# Shaping a minibinder for a Stenotrophomonas blue light sensor

The starting design is an 83-residue minibinder that rests its first and third helices against a blue light sensor protein from Stenotrophomonas.

Target sequence: MPLRAIAYASEAIPGLSMDHVDDLSRGAARFNLEAGVTGVLLYDGHRFLQYIEGPEDSINVVYSRILGARSHCELLELGRGRVSGRFFPYWSMRLLWTDPADIRSVARGNWSGLSRGGALRQLGQVVAPHLA

Starting design: MTAKQKLGTELMNLIFDMSEELADLIEAGLDEAGFRRFIDEASRRMQALIDKYAPGDEDIARKFERIKRAFLREFRRVFRDSQ

The two are predicted to dock like this:
């Protein structure tokens, strides 16, 4: 079964507390686990960047929920497409608190074709020090 | 960087490099015997990094060995899907 992936960046709504972000992340992780979706969510206190991967139907459902979420606005889709394998198979959704420079760097990366040498590798580098 | 952070960084670099290598090998006609050599090498290299950075730390080793196993399963899935 072919896997699909989507990445986006967005702006958090004003006044979103740390506890609220943690709750959203846990809810997303629970839903994504049941849907067979894996991925990473970066948050710098102002912006989100998220990468999700999984079966096409599951990705469509999860992304529809993301588009409708009231916790963020100004969503910019960075890329979508087929992937041959999962890049983050060990997390249904991992929230990472990052520096704003990390989100800027990854968002500006090459998301064309979701290639392993492009923005996904940059995302992997941001994630890597926090793997365990 | 701490040893744990260095391990994470080097492990992710290795995984991304080997994912790219696997895709190239599959495009070139990788067969079962070739894949077995690939997966054994991937396992050895990942374990060597874990052993290098987490000597005697059972908690860190266990966590990263779970990550290693997840990627090895994913490599197997990618190969199977290509056949």
């Amino acid at each position: 079964m072919p896997l699909r992936a989507i990445a986006y960046a967005s702006e958090a709504i004003p006044g979103l507390s740390m506890d609220h972000v943690d709750d959203l992340s846990r809810g997303a992780a629970r839903f994504n686990l049941e849907a067979g979706v894996t991925g990473v969510l970066l948050y710098d206190g102002h912006r989100f960047l998220q990468y999700i991967e999984g079966p096409e139907d599951s990705i469509n459902v999860v992304y529809s929920r993301i588009l409708g979420a009231r916790s963020h606005c100004e969503l910019l889709e960075l890329g979508r497409g087929r992937v041959s394998g999962r890049f983050f198979p060990y997390w249904s959704m991992r929230l990472l608190w990052t520096d704003p420079a990390d989100i800027r760097s990854v968002a500006r990366g090459n998301w064309s074709g979701l290639s392993r040498g492009g923005a996904l590798r940059q995302l992997g580098q941001v994630v890597a020090p926090h793997l365990a | 960087m701490t040893a744990k952070q260095k391990l994470g960084t080097e492990l992710m670099n290795l995984i991304f490099d080997m994912s790219e290598e696997l895709a190239d090998l599959i495009e070139a006609g990788l067969d079962e015997a070739g894949f077995r050599r690939f997966i054994d090498e991937a396992s050895r290299r990942m374990q060597a990094l874990i052993d290098k950075y987490a000597p005697g730390d059972e908690d860190i080793a266990r966590k990263f060995e779970r990550i290693k196993r997840a990627f090895l399963r994913e490599f197997r899935r990618v190969f199977r899907d290509s056949q």

In binder helix 1, M12 and F16 lie along the target helix around G124, and D17 forms a salt bridge with target R121. In binder helix 3, F64, I67, F71 and E74 meet the target's G85–Y90 loop and C-terminal tail. All structures and binding changes here are computed, not measured. Mutations always refer to the binder.

## 1. K4R/A70E/E74K

K4 hydrogen-bonds to the backbone of target A132, and A70 grazes target P89 and Y90. E74 rests against target G85 and R86, hydrogen-bonding to the latter's backbone. Is this variant a predicted downgrade from the starting design?

Result: Yes, a large one. No reliable binding mode emerges. Lysine cannot replace glutamate as a hydrogen-bond acceptor, though any of the mutations could contribute.

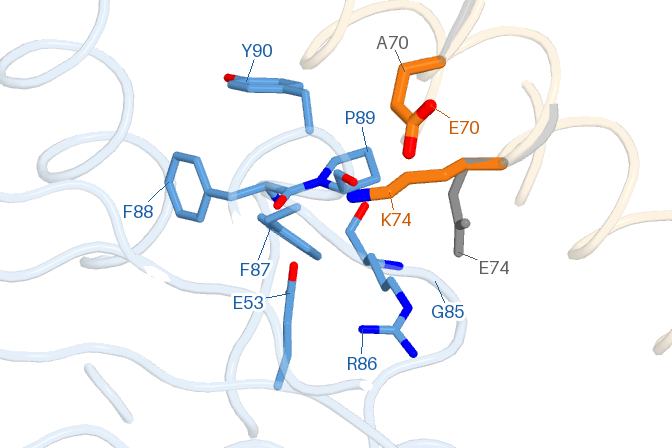
E74K and A70E overlaid on the earlier pose near target G85–Y90, with old side chains gray, new ones orange and target residues blue. Only one of the repeated predictions is pictured each time, with dashes for its possible hydrogen bonds; the text follows the consensus of the predictions, so the two can differ.

## 2. M12I/F16L/E74L

M12 touches target G124, A128 and L131, F16 nestles among target F87, L120, R121 and G124, and E74 holds the target loop. Is the prediction better, worse or a tie?

Result: Far worse. The binder cannot be placed with certainty. Isoleucine and leucine keep helix 1 hydrophobic, but altered shapes or the missing glutamate may spoil the fit.

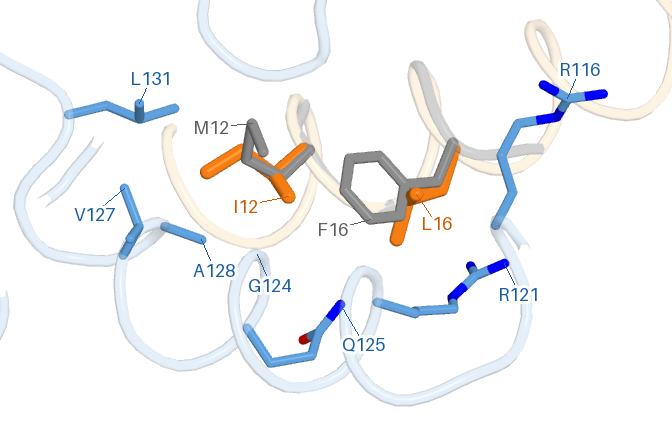
F16L and M12I overlaid on the earlier pose near target R121, G124 and A128.

## 3. F16L/E20K/E74Q

This variant shrinks F16 beside target F87, reverses the charge of E20, which brushes target R116 from helix 1, and neutralizes E74 beside target R86. What happens to predicted binding?

Result: It gets much weaker, with no trustworthy pose. Lost aromatic packing and a more positive surface facing target arginines are both plausible causes.

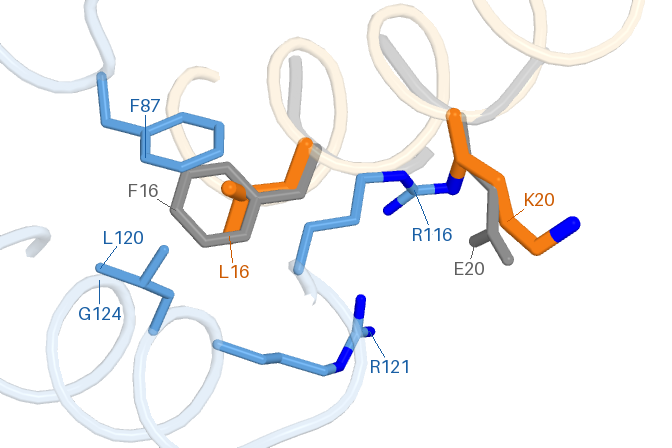
F16L and E20K near target F87, R116 and R121.

## 4. S19A/F64P/E74R

S19 in helix 1 skims target R116, F64 leans on target L131 and A132, and E74 bonds to target R86. Does this variant retain less predicted affinity than the running best?

Result: Yes, far less. Its placement is uncertain. Proline may disrupt helix 3, and R74 may be repelled by target R86.

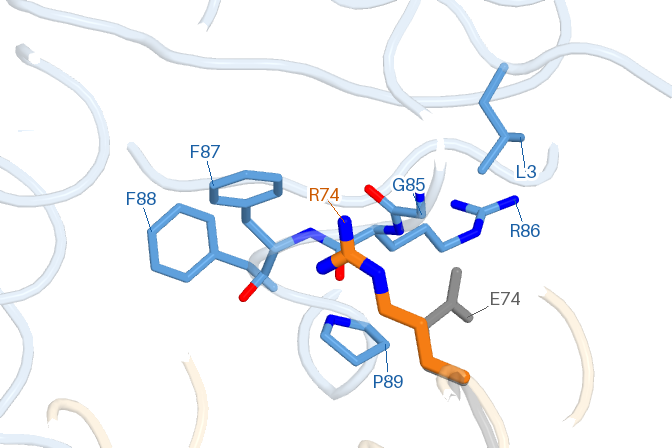
E74R overlaid on the earlier pose near target G85 and R86.

## 5. K4L/I67A/F71Y

K4 bonds to target A132, I67 sits against target Y90 and L131, and F71 covers target F87, P89 and Y90. Do these mutations make a better predicted binder?

Result: No, a worse one. L4 loses steady contact and A67 scarcely reaches its neighbors. Y71 hydrogen-bonds to the backbone of target F87, and binder R66 to target Y90, but the losses apparently outweigh these gains.

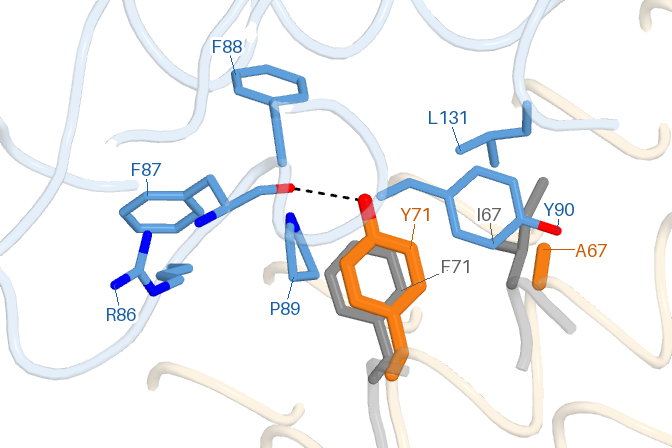
F71Y and I67A near target F87, Y90 and L131.

## 6. I67T

Here only I67, against target Y90 and L131, changes. Should we expect a downgrade from the running best?

Result: Yes, a downgrade. T67 only grazes target Y90 and A132, although binder M12 gains contact with target F88. Smaller, more polar threonine probably fills this hydrophobic spot poorly.

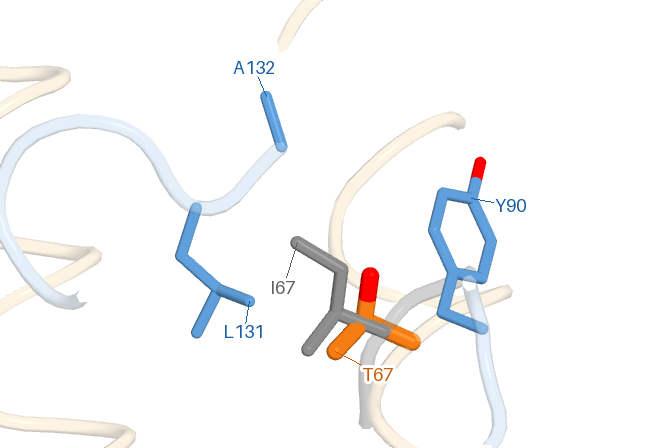
I67T near target Y90, L131 and A132.

## 7. F16Y/E20D/I67N

F16 gains a hydroxyl beside the target helix, E20 shortens near target R116, and I67 turns polar beside target Y90 and L131. Which tag fits the prediction: better, worse or tie?

Result: Worse, by a wide margin, and no dependable complex is modelled. Trouble with asparagine would echo I67T, but the other mutations may share the blame.

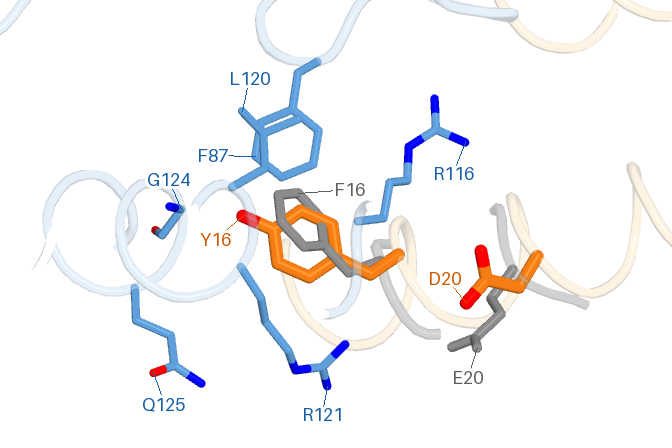
F16Y and E20D near target F87, R116 and R121.

## 8. E74F

E74 alone changes, trading the carboxylate that bonds to the backbone of target R86 for an aromatic ring. What is expected to happen to binding?

Result: It weakens sharply, leaving no convincing pose. Changing this position is enough by itself, probably because the target loop needs an acceptor or cannot accommodate the ring.

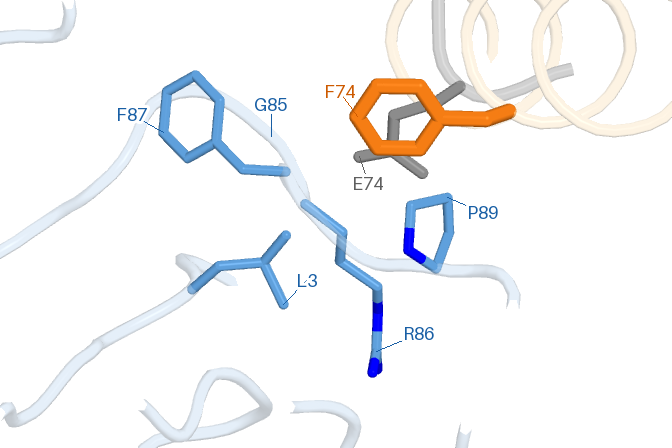
E74F near target L3, G85 and R86.

## 9. F16L/E20H/V78D

F16 lies between target F87 and the target helix, E20 brushes target R116, and V78 in helix 3 skims target S84 and G85. Does this variant keep less computed affinity than the running best?

Result: Yes, much less. With its position unresolved, contacts cannot explain why. F16L recurs in steep losses, but never on its own.

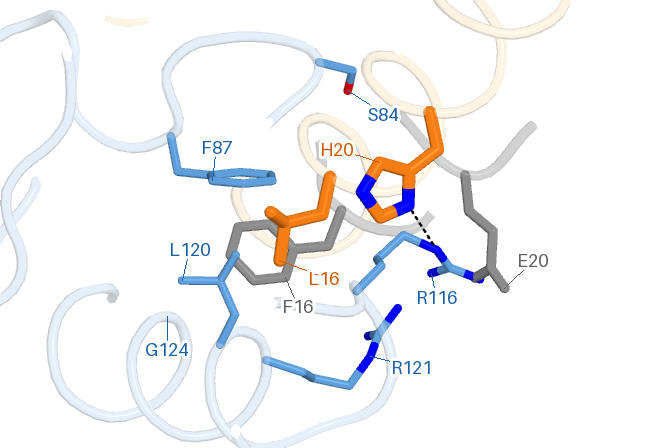
F16L and E20H near target F87, R116 and R121.

## 10. F71Y

F71, whose ring meets target F87, P89 and Y90, gains a hydroxyl. Is this predicted to make a better binder?

Result: Yes, and it becomes the running best. Y71 stays against target F87 and P89 and hydrogen-bonds to the F87 backbone, while binder R66 settles against target Y90. The hydroxyl likely adds a polar anchor, a benefit apparently masked by the other mutations in variant 5.

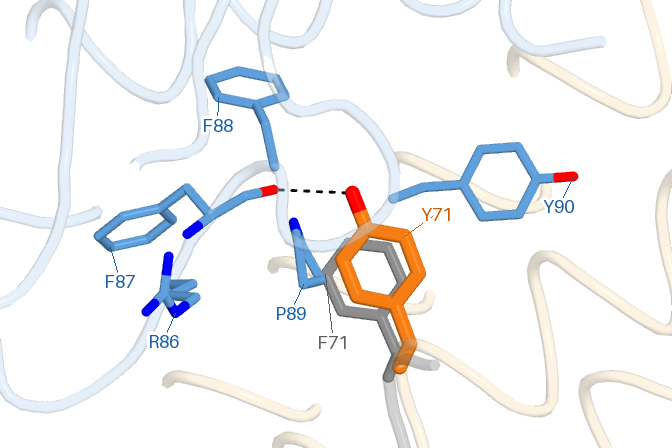
F71Y near target F87, P89 and Y90.

## 11. N13H/S19D/E74Y

With F71Y carried forward, N13 in helix 1 hydrogen-bonds to target Q125, S19 touches target R116, and E74 still holds target R86. Is this variant a computed downgrade from the running best?

Result: Yes, a severe one, with no reliable placement. E74F makes the ring at position 74 a likely culprit, though its effect is not isolated here.

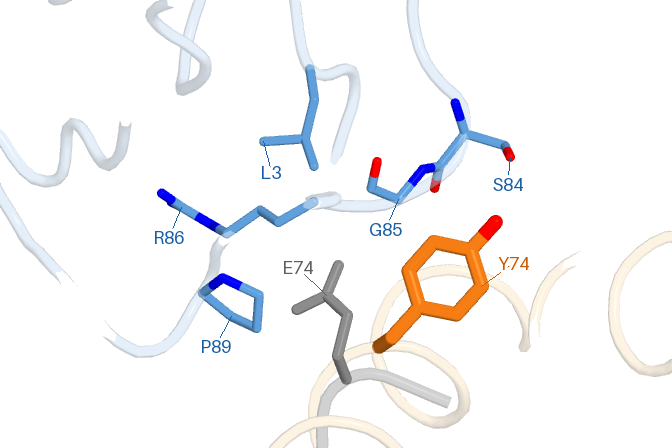
E74Y overlaid on the earlier pose near target G85 and R86.

## 12. D81A

D81, near the end of helix 3, hydrogen-bonds to the backbone of target M1. Is alanine predicted to be better, worse or a tie?

Result: A tie, so the running best stays. A81 makes no lasting contact, suggesting that this bond to the target's terminus contributes little.

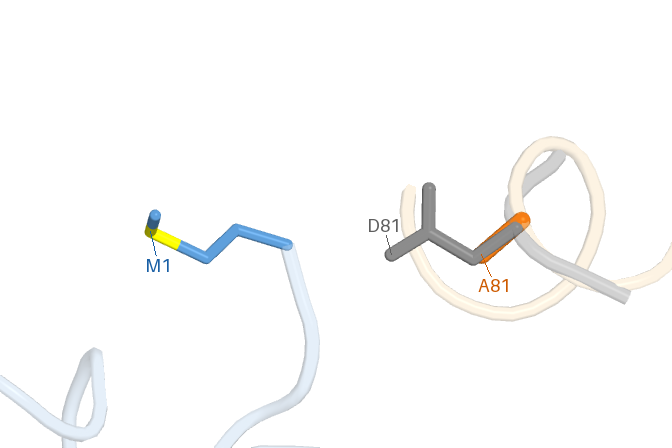
D81A near target M1.

## 13. D17T/I67V/R77K

D17 pairs with target R121, and I67 touches target Y90, L131 and A132. R77 in helix 3 rests on target L3 and hydrogen-bonds to the backbone of target S84. How does modelled binding respond?

Result: It gets weaker. T17 loses the salt bridge, V67 loses target L131, and K77 has no steady partner. Binder K63 also leaves target A132. Several losses probably add up.

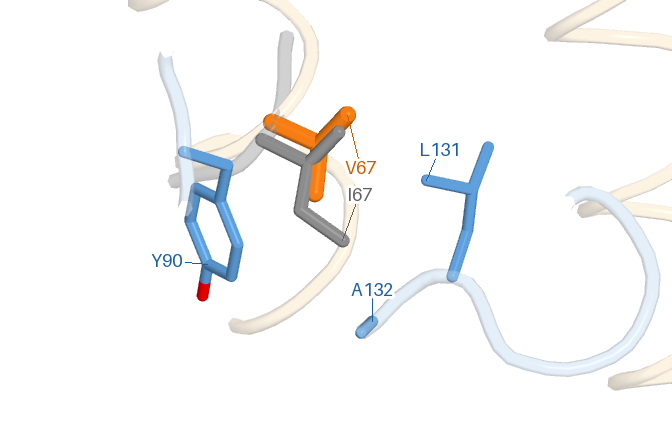
I67V near target Y90, L131 and A132.

## 14. R66K

In the running best, R66 in helix 3 both leans on and hydrogen-bonds to target Y90. Does the lysine variant retain less predicted affinity?

Result: No, about the same, and it is not kept. K66 touches target Y90 without the hydrogen bond, which therefore seems dispensable here.

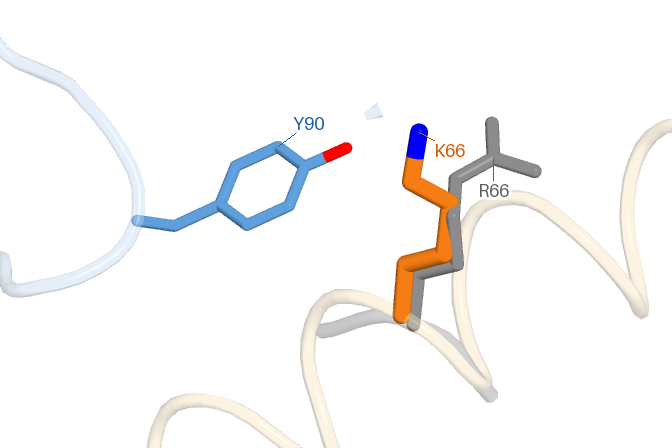
R66K near target Y90.

## 15. L11Q/E20K/K63I

In helix 1, L11 grazes target L131 and E20 rests against target R116. K63 in helix 3 meets target A132. Should we expect a better binder?

Result: No, a worse one. The binder shifts: K20 meets target S84, while I63 contacts target Y90 and L131 and Q11 skims them. Binder N13 and I15 gain contacts, but K4, Q5 and F16 lose target A132, P129 and L120, respectively. Repulsion between K20 and target R116 may encourage the move.

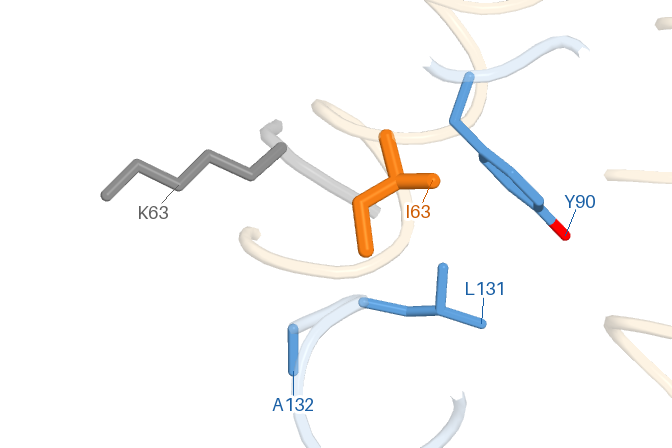
K63I near target Y90, L131 and A132.

## 16. D81M

Methionine replaces D81, the partner of the target M1 backbone. Does this count as a predicted downgrade?

Result: No, essentially a lateral move, and the running best stands. M81 lies against target M1 without a hydrogen bond. As with alanine, the position seems tolerant.

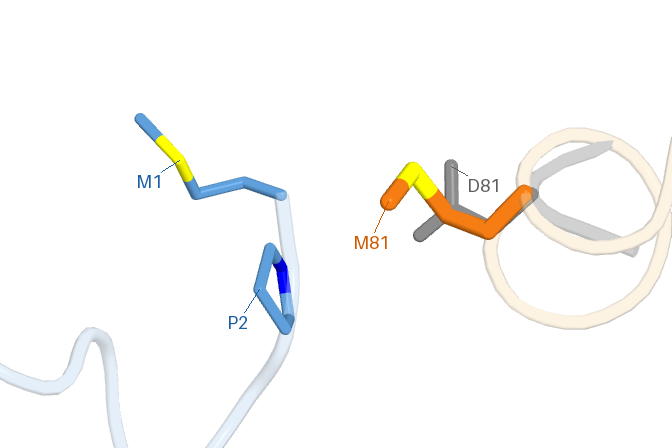
D81M near target M1 and P2.

## 17. E65S/R66E/D81A

In helix 3, E65 has no steady target partner, R66 bonds to target Y90, and D81 bonds to target M1. What happens to predicted binding?

Result: It improves, and all three mutations are kept. E66 touches and hydrogen-bonds to target Y90, while S65 and A81 make no lasting contact. Binder I67 gains target W91, and F16 loses target L120. Glutamate may suit the tyrosine hydroxyl, but only D81A has been tested alone, as a tie, so no single mutation earns the credit.

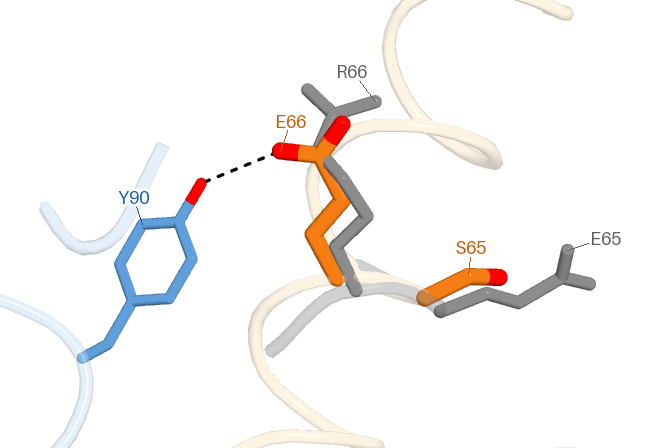
R66E and E65S with target Y90.

## What this target wants

The overall best design carries E65S/R66E/F71Y/D81A and is predicted to bind far better than the start, with a confidently modelled interface.

Final design: MTAKQKLGTELMNLIFDMSEELADLIEAGLDEAGFRRFIDEASRRMQALIDKYAPGDEDIARKFSEIKRAYLREFRRVFRASQ

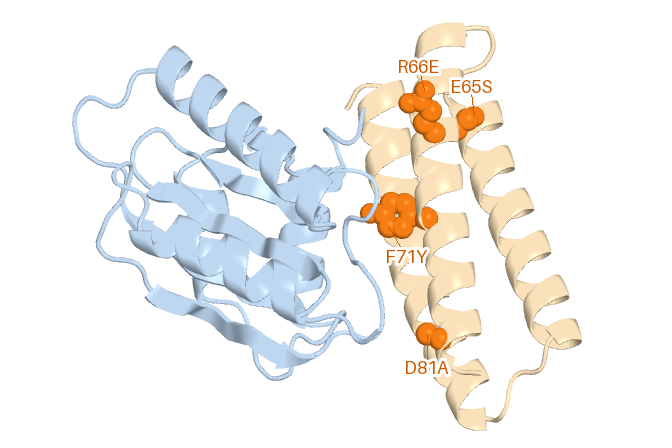
The final complex, with the target pale blue, the binder pale orange and side chains that differ from the start as orange spheres.

The predictions favor a binder that pairs hydrophobic packing with hydrogen bonds to the target loop's backbone. The clearest evidence is in helix 3: glutamate at 74 for target R86, tyrosine at 71 for target F87, and a full-sized hydrophobic isoleucine at 67 for target Y90, W91 and L131.

Combined mutations give more tentative support to hydrophobic M12, F16 and F64 along the target helix and tail, acidic D17 and E20 facing target R121 and R116, E66 beside target Y90, and R77 reaching target S84. Binder position 81 tolerates alanine or methionine.

The predictions disfavor replacing E74 or making position 67 smaller or polar. Less certainly, they also argue against leucine at 16, positive charge at 20 and proline within helix 3.